# Designing an antibody against a DUF7683 protein

The target is a DUF7683 domain-containing protein from Nocardiaceae, possibly a single domain of it.

Target sequence: MNHMWYLEAFDRESALQVRDYAMPGLNTATLKKLLNLGDTVEIGGVKYPLEAGGYDIPPETLPSFAEYIDETFKLDDSQDYQVGFYDE

Starting antibody Fv, numbered sequentially along each chain: VH: QVQLVESGGGSVQPGRSLRLSCEASGFTFILYSMHWVRQPPGKGLEWVSSINFPGSNIAYADSVKGRFTISRDNARNSLYLQMNSLRLEDTAFYYCAKGRGSRQFLGSGDSYWGQGTLVTVSS VL: QSVLTQPPSASGTPGQRVTISCSGSSSNIGASFVYWYQQLPGTAPKLLIYRDNRRASGVPDRFSGSRSGTSASLAISGLRSEDEADYYCAAWDSSLGISLVFGTGTKVTVL

Folding the sequences together gives this model.
């Protein structure tokens, strides 16, 4: 029940996740619009709910996601950003 | 409620094989990474292997690379560990663990653990 | 092979604060999140703290975590007899490919 989307930051050099940011106001319908996604994600030839996937965030779209973060967020050019769905 | 039930442990001689299974229920299996962690009796925890939801990202501890294979059957809500060329140092309780997310197991803690299944390798 | 170093034991009387250190390196704690697990005698581990300082569901607020530099710490305030357990830190490591490393473990005794 306590599932939400997170902005996830990965260090480009190490590939490790260095930070995440909860986005409690972001729902899947909004995510779909922001990233121009279809209704499902296809993995191994099978269609799944969008929540099963993780999605890269284009740099030009990052400011739109930052609006959903209720803590201090600082863009770091050494990092790649994705969104992922987690229980909490 | 989340349940993870490991099976397939037992006593075998060095060089033999075992296949561990983990049956999952109480959550949507495909949304989560899955993990194997082992613990020799009376000793600490040692990570063995992790697999993301689609199986495109798999990682192994150096001590088991080339001998162990993790896999999942998403239709059956099952996680597996094929253990070949078993050694004395592979003796441990083997735990199945559920991660927090599906695509990336990096940075994900293991939120739920099974009860474990004992593997004993002895001559 | 990377390992996170913990003191082998820690102790306190009921009501005291106990801290457990976890020392790593720039390839693990210095670069990524720390997790803490509690293992009660004869049971499987359970997650206490994830992403450095966030409590897992059902974990009392007397448990807290922190990370600074290449080290992390778990604190137990208001120590109770049911806190007697083994505690492990963990972090992902990138030094020789991606791997999860556990700490050496700390046995907490309530006196």
């Amino acid at each position: 029940m306590n599932h939400m989307w997170y902005l996830e930051a990965f260090d480009r050099e190490s590939a490790l996740q260095v930070r995440d940011y909860a986005m409690p106001g972001l729902n899947t319908a909004t995510l779909k619009k922001l990233l121009n996604l279809g209704d499902t994600v296809e993995i191994g030839g099978v269609k799944y709910p969008l929540e099963a996937g993780g999605y890269d965030i284009p740099p030009e779209t990052l400011p739109s996601f930052a609006e959903y973060i209720d803590e201090t967020f600082k863009l770091d050019d050494s990092q790649d950003y994705q969104v992922g769905f987690y229980d909490e | 409620q989340v349940q993870l039930v490991e099976s397939g442990g037992g006593s075998v001689q060095p060089g033999r094989s075992l296949r561990l299974s983990c049956e999952a229920s109480g959550f949507t299996f495909i949304l989560y990474s899955m993990h194997w962690v082992r613990q020799p009796p009376g000793k600490g925890l040692e990570w063995v292997s992790s697999i993301n939801f689609p199986g495109s990202n798999i990682a192994y501890a150096d001590s088991v690379k080339g001998r162990f294979t993790i896999s999942r059957d998403n239709a059956r809500n099952s996680l597996y560990l094929q253990m070949n060329s078993l050694r004395l140092e592979d003796t441990a309780f083997y735990y199945c663990a559920k991660g927090r997310g599906s695509r990336q197991f990096l940075g994900s803690g293991d939120s739920y653990w099974g009860q474990g299944t004992l593997v004993t390798v002895s001559s | 092979q990377s390992v996170l170093t913990q003191p082998p034991s820690a102790s306190g009387t009921p009501g005291q604060r106990v801290t457990i250190s976890c020392s790593g390196s720039s390839s693990n704690i210095g670069a990524s999140f720390v997790y803490w697990y509690q293992q009660l005698p004869g049971t499987a581990p359970k997650l206490l703290i994830y992403r450095d300082n966030r409590r897992a569901s059902g974990v009392p607020d007397r448990f807290s975590g922190s990370r600074s530099g290449t080290s992390a710490s778990l604190a137990i305030s208001g120590l109770r007899s049911e806190d007697e357990a083994d505690y492990y830190c963990a972090a992902w490591d990138s030094s020789l490919g991606i791997s999860l490393v556990f700490g050496t473990g700390t046995k907490v005794t309530v006196l």

All structures and binding effects here are computed rather than measured.

## Glutamate in place of heavy-chain Leu106

The starting design is the first reference, the best design so far. Its heavy-chain Leu106, in CDR-H3, only grazes the target's Ala15 and Gln17. Is the glutamate variant predicted to be a stronger or weaker binder?

Prediction: Neither, about on par. Glutamate lies against the target's Phe10 but also near its Glu8, so repulsion may cancel any gain. The reference stays.

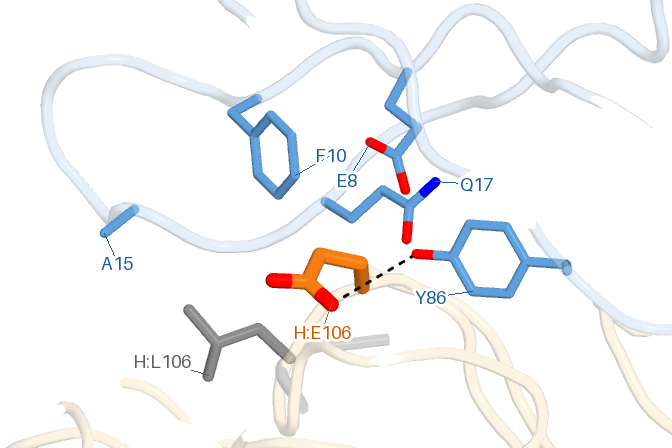
Glutamate (orange) in place of heavy-chain Leu106 (gray), with target residues in blue, including Glu8 and Phe10. Throughout, dashed lines are the polar contacts of just the one model drawn; the text counts only contacts that most of the models share.

## Tryptophan in place of light-chain Phe33

Phe33, in CDR-L1, rests on the target from Gln17 through Asp20. What is the expected consequence of tryptophan for binding?

Prediction: Essentially unaltered binding. The larger ring touches only Val18 and Arg19 of that stretch, suggesting that extra bulk buys nothing. Phenylalanine stays.

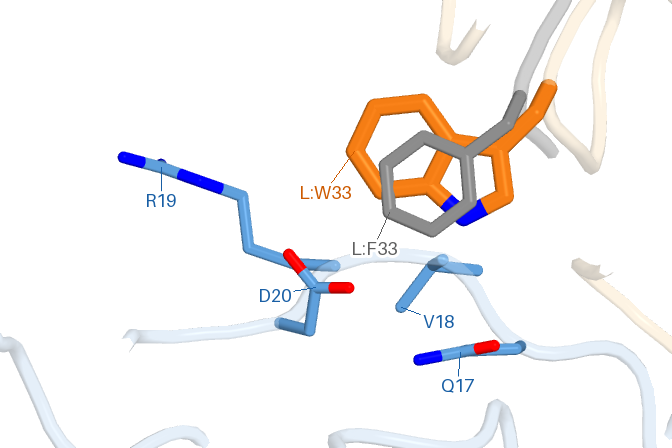
Tryptophan in place of light-chain Phe33, beside target residues Gln17 through Asp20.

## Tyrosine in place of light-chain Arg51

Arg51, in CDR-L2, leans on the target's Asp20 and forms a salt bridge with it. What does tyrosine do to modelled binding?

Prediction: It leaves binding about the same. Tyrosine still lies against Asp20, which may offset the missing salt bridge. It is not adopted.

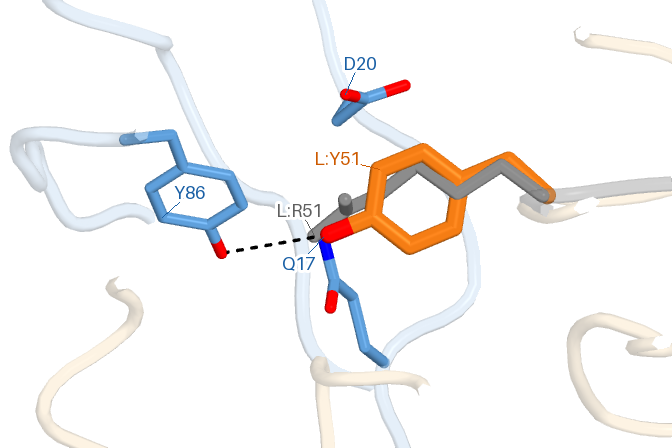
Tyrosine in place of light-chain Arg51, with the target's Gln17, Asp20 and Tyr86.

## Lysine in place of light-chain Arg51

The same arginine, paired with the target's Asp20, now gives way to another positive residue. Is this variant expected to bind less well than the reference?

Prediction: No, it binds better. Lysine keeps both packing and salt bridge. Elsewhere, heavy-chain Arg103 pairs with the target's Asp56, while heavy-chain Lys98 loses its bridge to the target's Asp87. Lysine's smaller tip may fit more easily, though the contacts give no clear explanation. This variant becomes the reference.

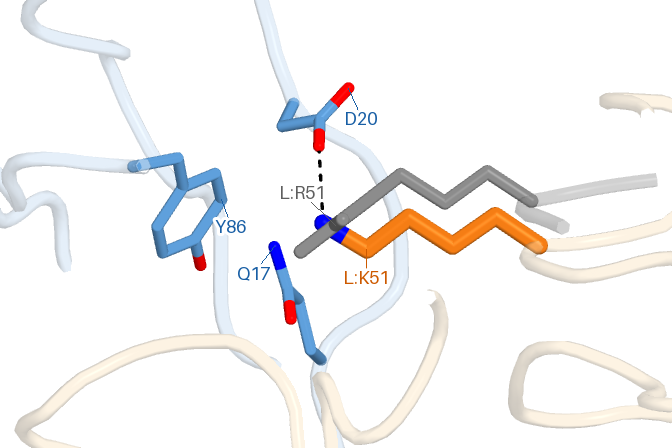
Lysine in place of light-chain Arg51, with the target's Gln17, Asp20 and Tyr86.

## Tyrosine in place of light-chain Phe33

In the current reference, Phe33 touches the target's Gln17, Val18 and Arg19. Does tyrosine improve predicted binding?

Prediction: Yes. The ring rests on Arg19, and the added hydroxyl hydrogen-bonds to the target's backbone at Asp20, probably anchoring the loop. Among other shifts, heavy-chain Arg100 gains a salt bridge to Asp20, and heavy-chain Lys98 recovers its bridge to Asp87. Tyr33 joins Lys51 in the reference.

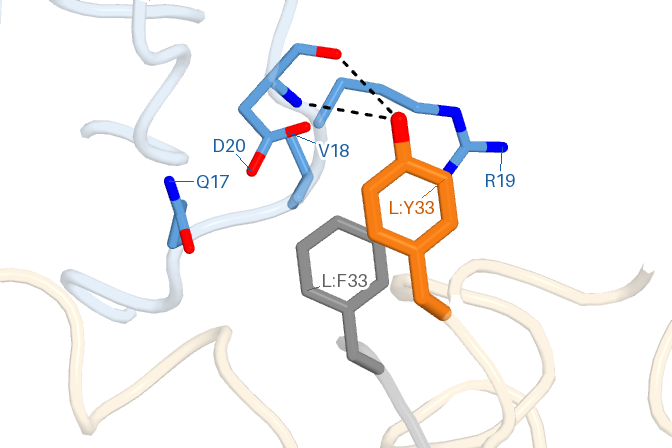
Tyrosine in place of light-chain Phe33, beside target residues Gln17 through Asp20.

## Leucine in place of light-chain Tyr33

Tyr33 contacts the target's Arg19 and the backbone of Asp20. Assume leucine is introduced. Is binding predicted to drop?

Prediction: Yes, it drops. Leucine touches the target's Gln17 and Val18 instead and cannot hydrogen-bond through its side chain. Light-chain Lys51 also loses a hydrogen bond to the Asp20 backbone, so weaker anchoring is the likely cause. Tyrosine stays.

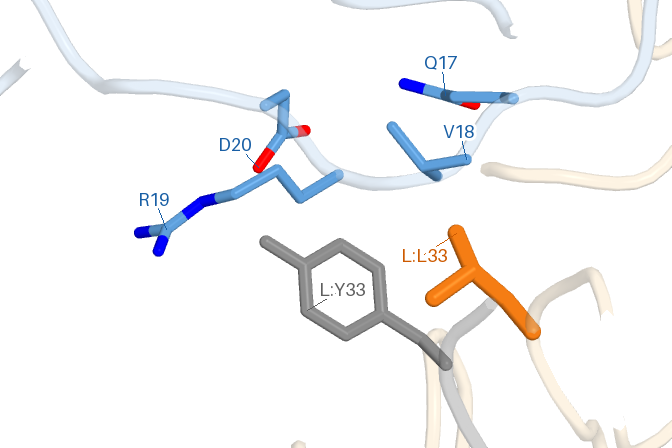
Leucine in place of light-chain Tyr33, beside target residues Gln17 through Asp20.

## Arginine in place of light-chain Ser94

Ser94, in CDR-L3, sits against the target's Leu16. Is the arginine variant a stronger or weaker binder in the model?

Prediction: Much weaker. Arginine still touches Leu16, but light-chain Ser32 no longer does, and heavy-chain Arg100 lets go of the target's Asp20 and Tyr86. A long, charged side chain beside a hydrophobic residue may displace its neighbours. Serine stays.

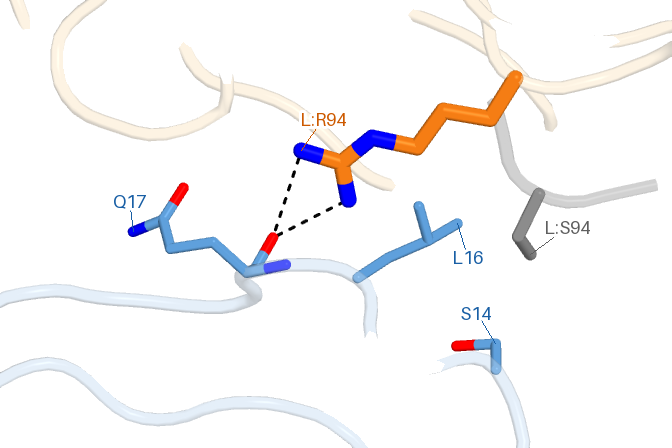
Arginine in place of light-chain Ser94, with the target's Ser14, Leu16 and Gln17.

## Isoleucine in place of heavy-chain Arg100

Arg100, in CDR-H3, lies against the target's Tyr6 and Tyr86, hydrogen-bonds to Tyr6 and the Asp87 backbone, and forms a salt bridge with Asp20. How is isoleucine expected to affect binding?

Prediction: Reduced binding. Isoleucine merely brushes the target's Glu88, and heavy-chain Lys98 loses its bridge to Asp87. A short, nonpolar side chain apparently lacks the reach and charge for this site. The reference stands.

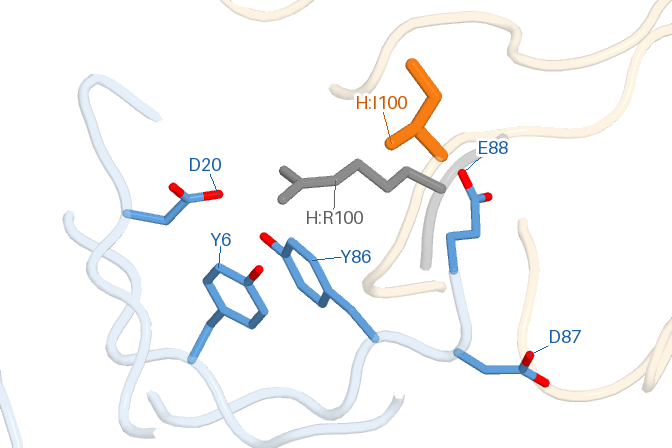
Isoleucine in place of heavy-chain Arg100, with the target's Tyr6, Asp20 and Tyr86 through Glu88.

## Tyrosine in place of heavy-chain Arg100

Arg100 links the target's Tyr6, Asp20, Tyr86 and Asp87. What does tyrosine, with its ring and hydroxyl, do to computed binding?

Prediction: It impairs binding. The ring settles on the target's Glu88 and takes over none of those links. New contacts elsewhere, including a salt bridge from light-chain Lys51 to Glu88, apparently fail to compensate. Arginine stays.

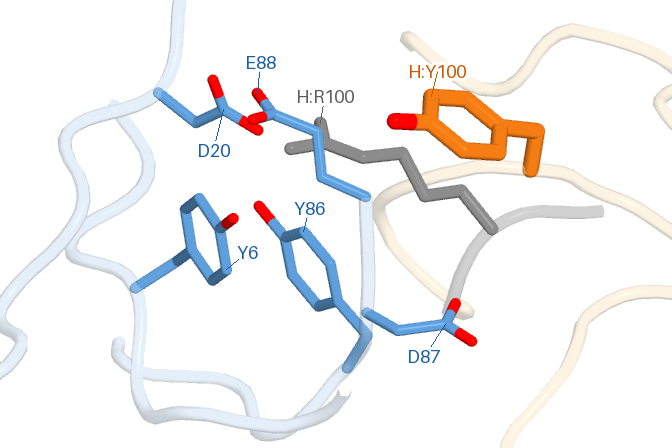
Tyrosine in place of heavy-chain Arg100, with the target's Tyr6, Asp20 and Tyr86 through Glu88.

## Serine in place of heavy-chain Tyr32

Tyr32, in CDR-H1, hydrogen-bonds to the target's His3 and Asp87 and presses against the latter. Is the serine variant predicted to bind less well than the reference?

Prediction: No, it binds better. Serine makes no lasting target contact. Heavy-chain Lys98 trades its Asp87 salt bridge for a hydrogen bond to that residue's backbone, and light-chain Lys51 settles against the target's Asp20. Removing the ring may relieve crowding, but the contacts alone do not explain the gain. Ser32 is carried forward.

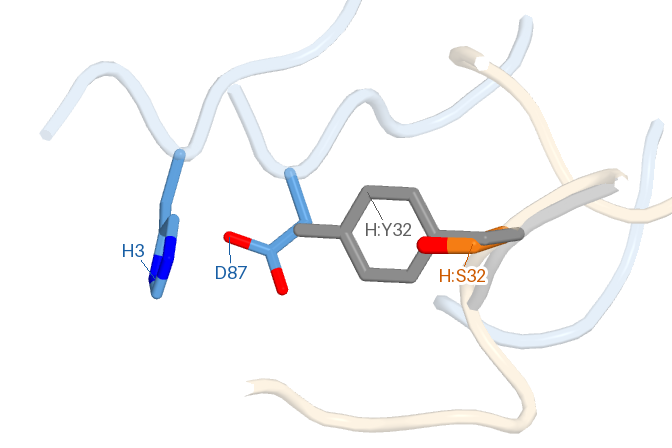
Serine in place of heavy-chain Tyr32, with the target's His3 and Asp87.

## Histidine in place of light-chain Tyr33

Tyr33 still rests on the target's Arg19 and bonds to the Asp20 backbone. Does histidine, another polar ring, improve modelled binding?

Prediction: No, it makes binding far worse. Histidine keeps the Arg19 contact but lacks the hydrogen bond, probably because it is too short. Heavy-chain Arg100 also loses its bridge to Asp20. The reference stands.

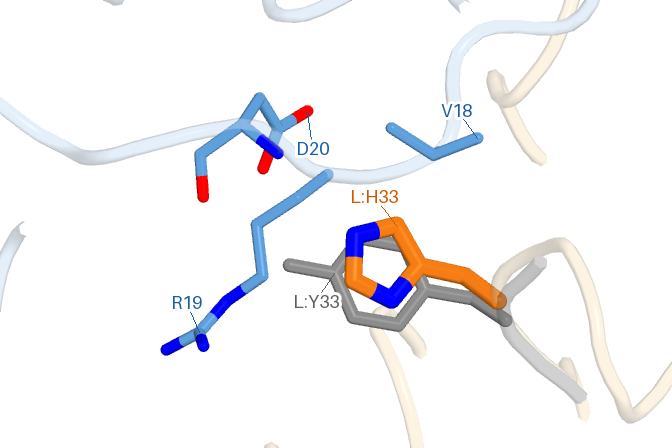
Histidine in place of light-chain Tyr33, with the target's Val18, Arg19 and Asp20.

## Leucine in place of light-chain Lys51

Lys51 holds the target's Asp20 through packing, a salt bridge and a hydrogen bond to its backbone. Suppose leucine takes its place. Is binding expected to drop?

Prediction: Yes, sharply. Leucine touches the target's Tyr6 instead, and distant contacts vanish, including heavy-chain Phe53 on the target's Ile43. Losing hold of Asp20, which even tyrosine here still touched, seems to shift the whole antibody. Lysine stays.

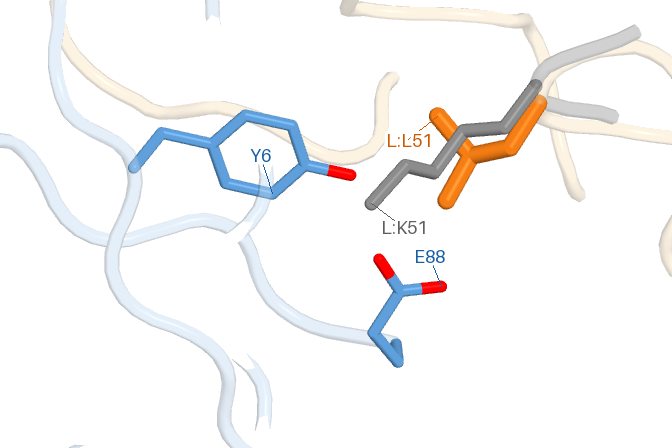
Leucine in place of light-chain Lys51, the old binder laid onto the new pose, with the target's Tyr6 and Glu88.

## Histidine in place of heavy-chain Arg100

In this reference, Arg100 forms salt bridges with the target's Asp20 and Glu88 and lies against Tyr86 and Glu88. Is the histidine variant predicted to be a stronger or weaker binder?

Prediction: Weaker. Histidine touches only Glu88. Shorter and mostly uncharged, it presumably cannot span these acidic residues. As with isoleucine and tyrosine here, light-chain Lys51 also loses its bond to the Asp20 backbone. Arginine stays.

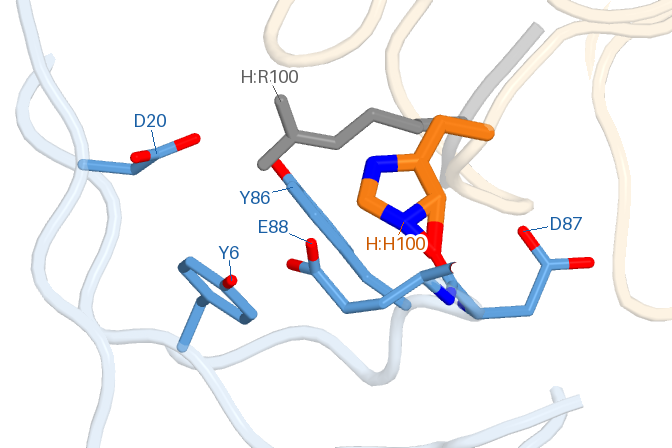
Histidine in place of heavy-chain Arg100, with the target's Tyr6, Asp20 and Tyr86 through Glu88.

## Leucine in place of heavy-chain Arg103

Arg103, in CDR-H3, lies over the target's Gly53. What is the computed consequence of leucine for binding?

Prediction: Reduced binding. Leucine covers both Gly53 and Gly54 of the target, so the contacts do not explain the decline. Losing a positive charge facing an acidic target may contribute. The reference stands.

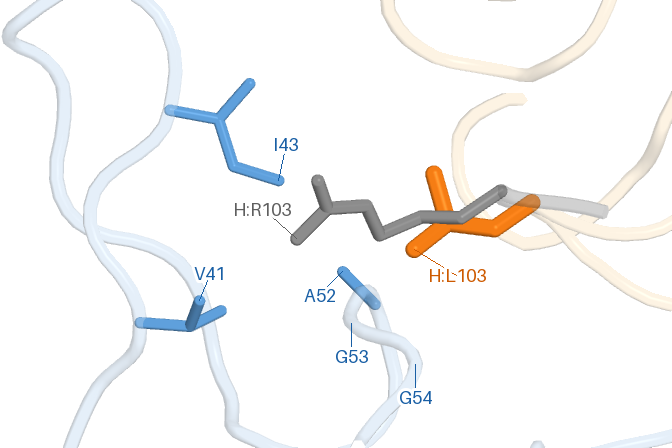
Leucine in place of heavy-chain Arg103, with the target's Ile43, Ala52, Gly53 and Gly54.

## Glutamine in place of heavy-chain Leu106

Leu106 still only skims the target's Ala15 and Gln17. What does glutamine do to predicted binding?

Prediction: It enhances binding. Glutamine hydrogen-bonds to the target's backbone at Ala15 and Gln17 and nestles against Leu16 and Gln17. Its neutral amide can donate hydrogen bonds, unlike charged glutamate, and brings no repulsion toward the target's Glu8, which likely explains the difference. This variant becomes the reference.

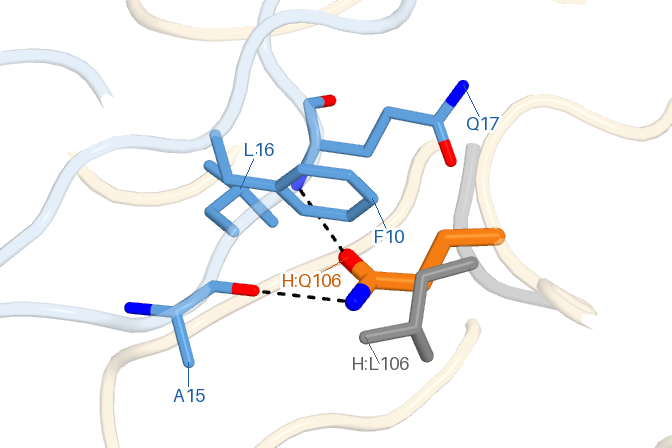
Glutamine in place of heavy-chain Leu106, with the target's Phe10, Ala15, Leu16 and Gln17.

## What the predictions favor

The best design carries heavy-chain Ser32 and Gln106 with light-chain Tyr33 and Lys51. It is predicted to bind far better than the starting design, with a confidently modelled interface.

Final sequence: VH: QVQLVESGGGSVQPGRSLRLSCEASGFTFILSSMHWVRQPPGKGLEWVSSINFPGSNIAYADSVKGRFTISRDNARNSLYLQMNSLRLEDTAFYYCAKGRGSRQFQGSGDSYWGQGTLVTVSS VL: QSVLTQPPSASGTPGQRVTISCSGSSSNIGASYVYWYQQLPGTAPKLLIYKDNRRASGVPDRFSGSRSGTSASLAISGLRSEDEADYYCAAWDSSLGISLVFGTGTKVTVL

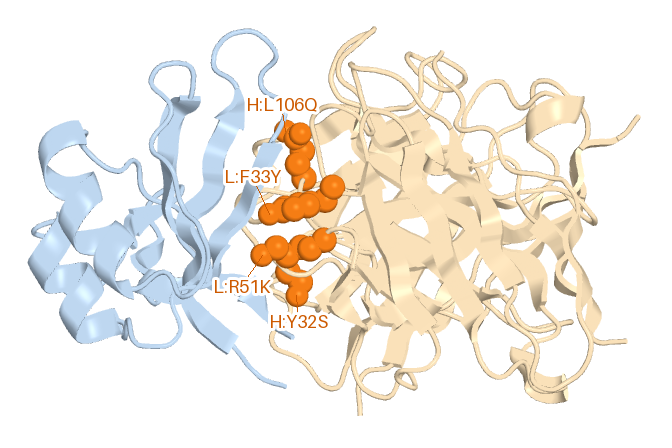
The final complex, with the target pale blue, the binder pale orange and side chains that differ from the start as orange spheres.

The predictions favor a polar grip on the target's Asp20: lysine at light-chain 51 for charge pairing, and tyrosine at light-chain 33 to reach the backbone. Heavy-chain 100 prefers arginine, which in the final model engages the target's Tyr6, Tyr86 and Asp87, while heavy-chain Lys98 pairs with Asp87. The target's backbone at Ala15 and Gln17 suits a neutral amide at heavy-chain 106. Small serine does well at heavy-chain 32, even without a contact of its own.

Hydrophobic contacts complete the interface, though no variant tests them directly: heavy-chain Ile30, Leu31, Phe53 and Pro54 cover the target's Ile43, Tyr48 and Ala52, and light-chain Ile98 meets its Leu16.

The predictions argue against giving up the heavy-chain arginines at 100 and 103, placing leucine at light-chain 51, shortening light-chain 33 to leucine or histidine, or putting bulky arginine at light-chain 94 beside the target's Leu16.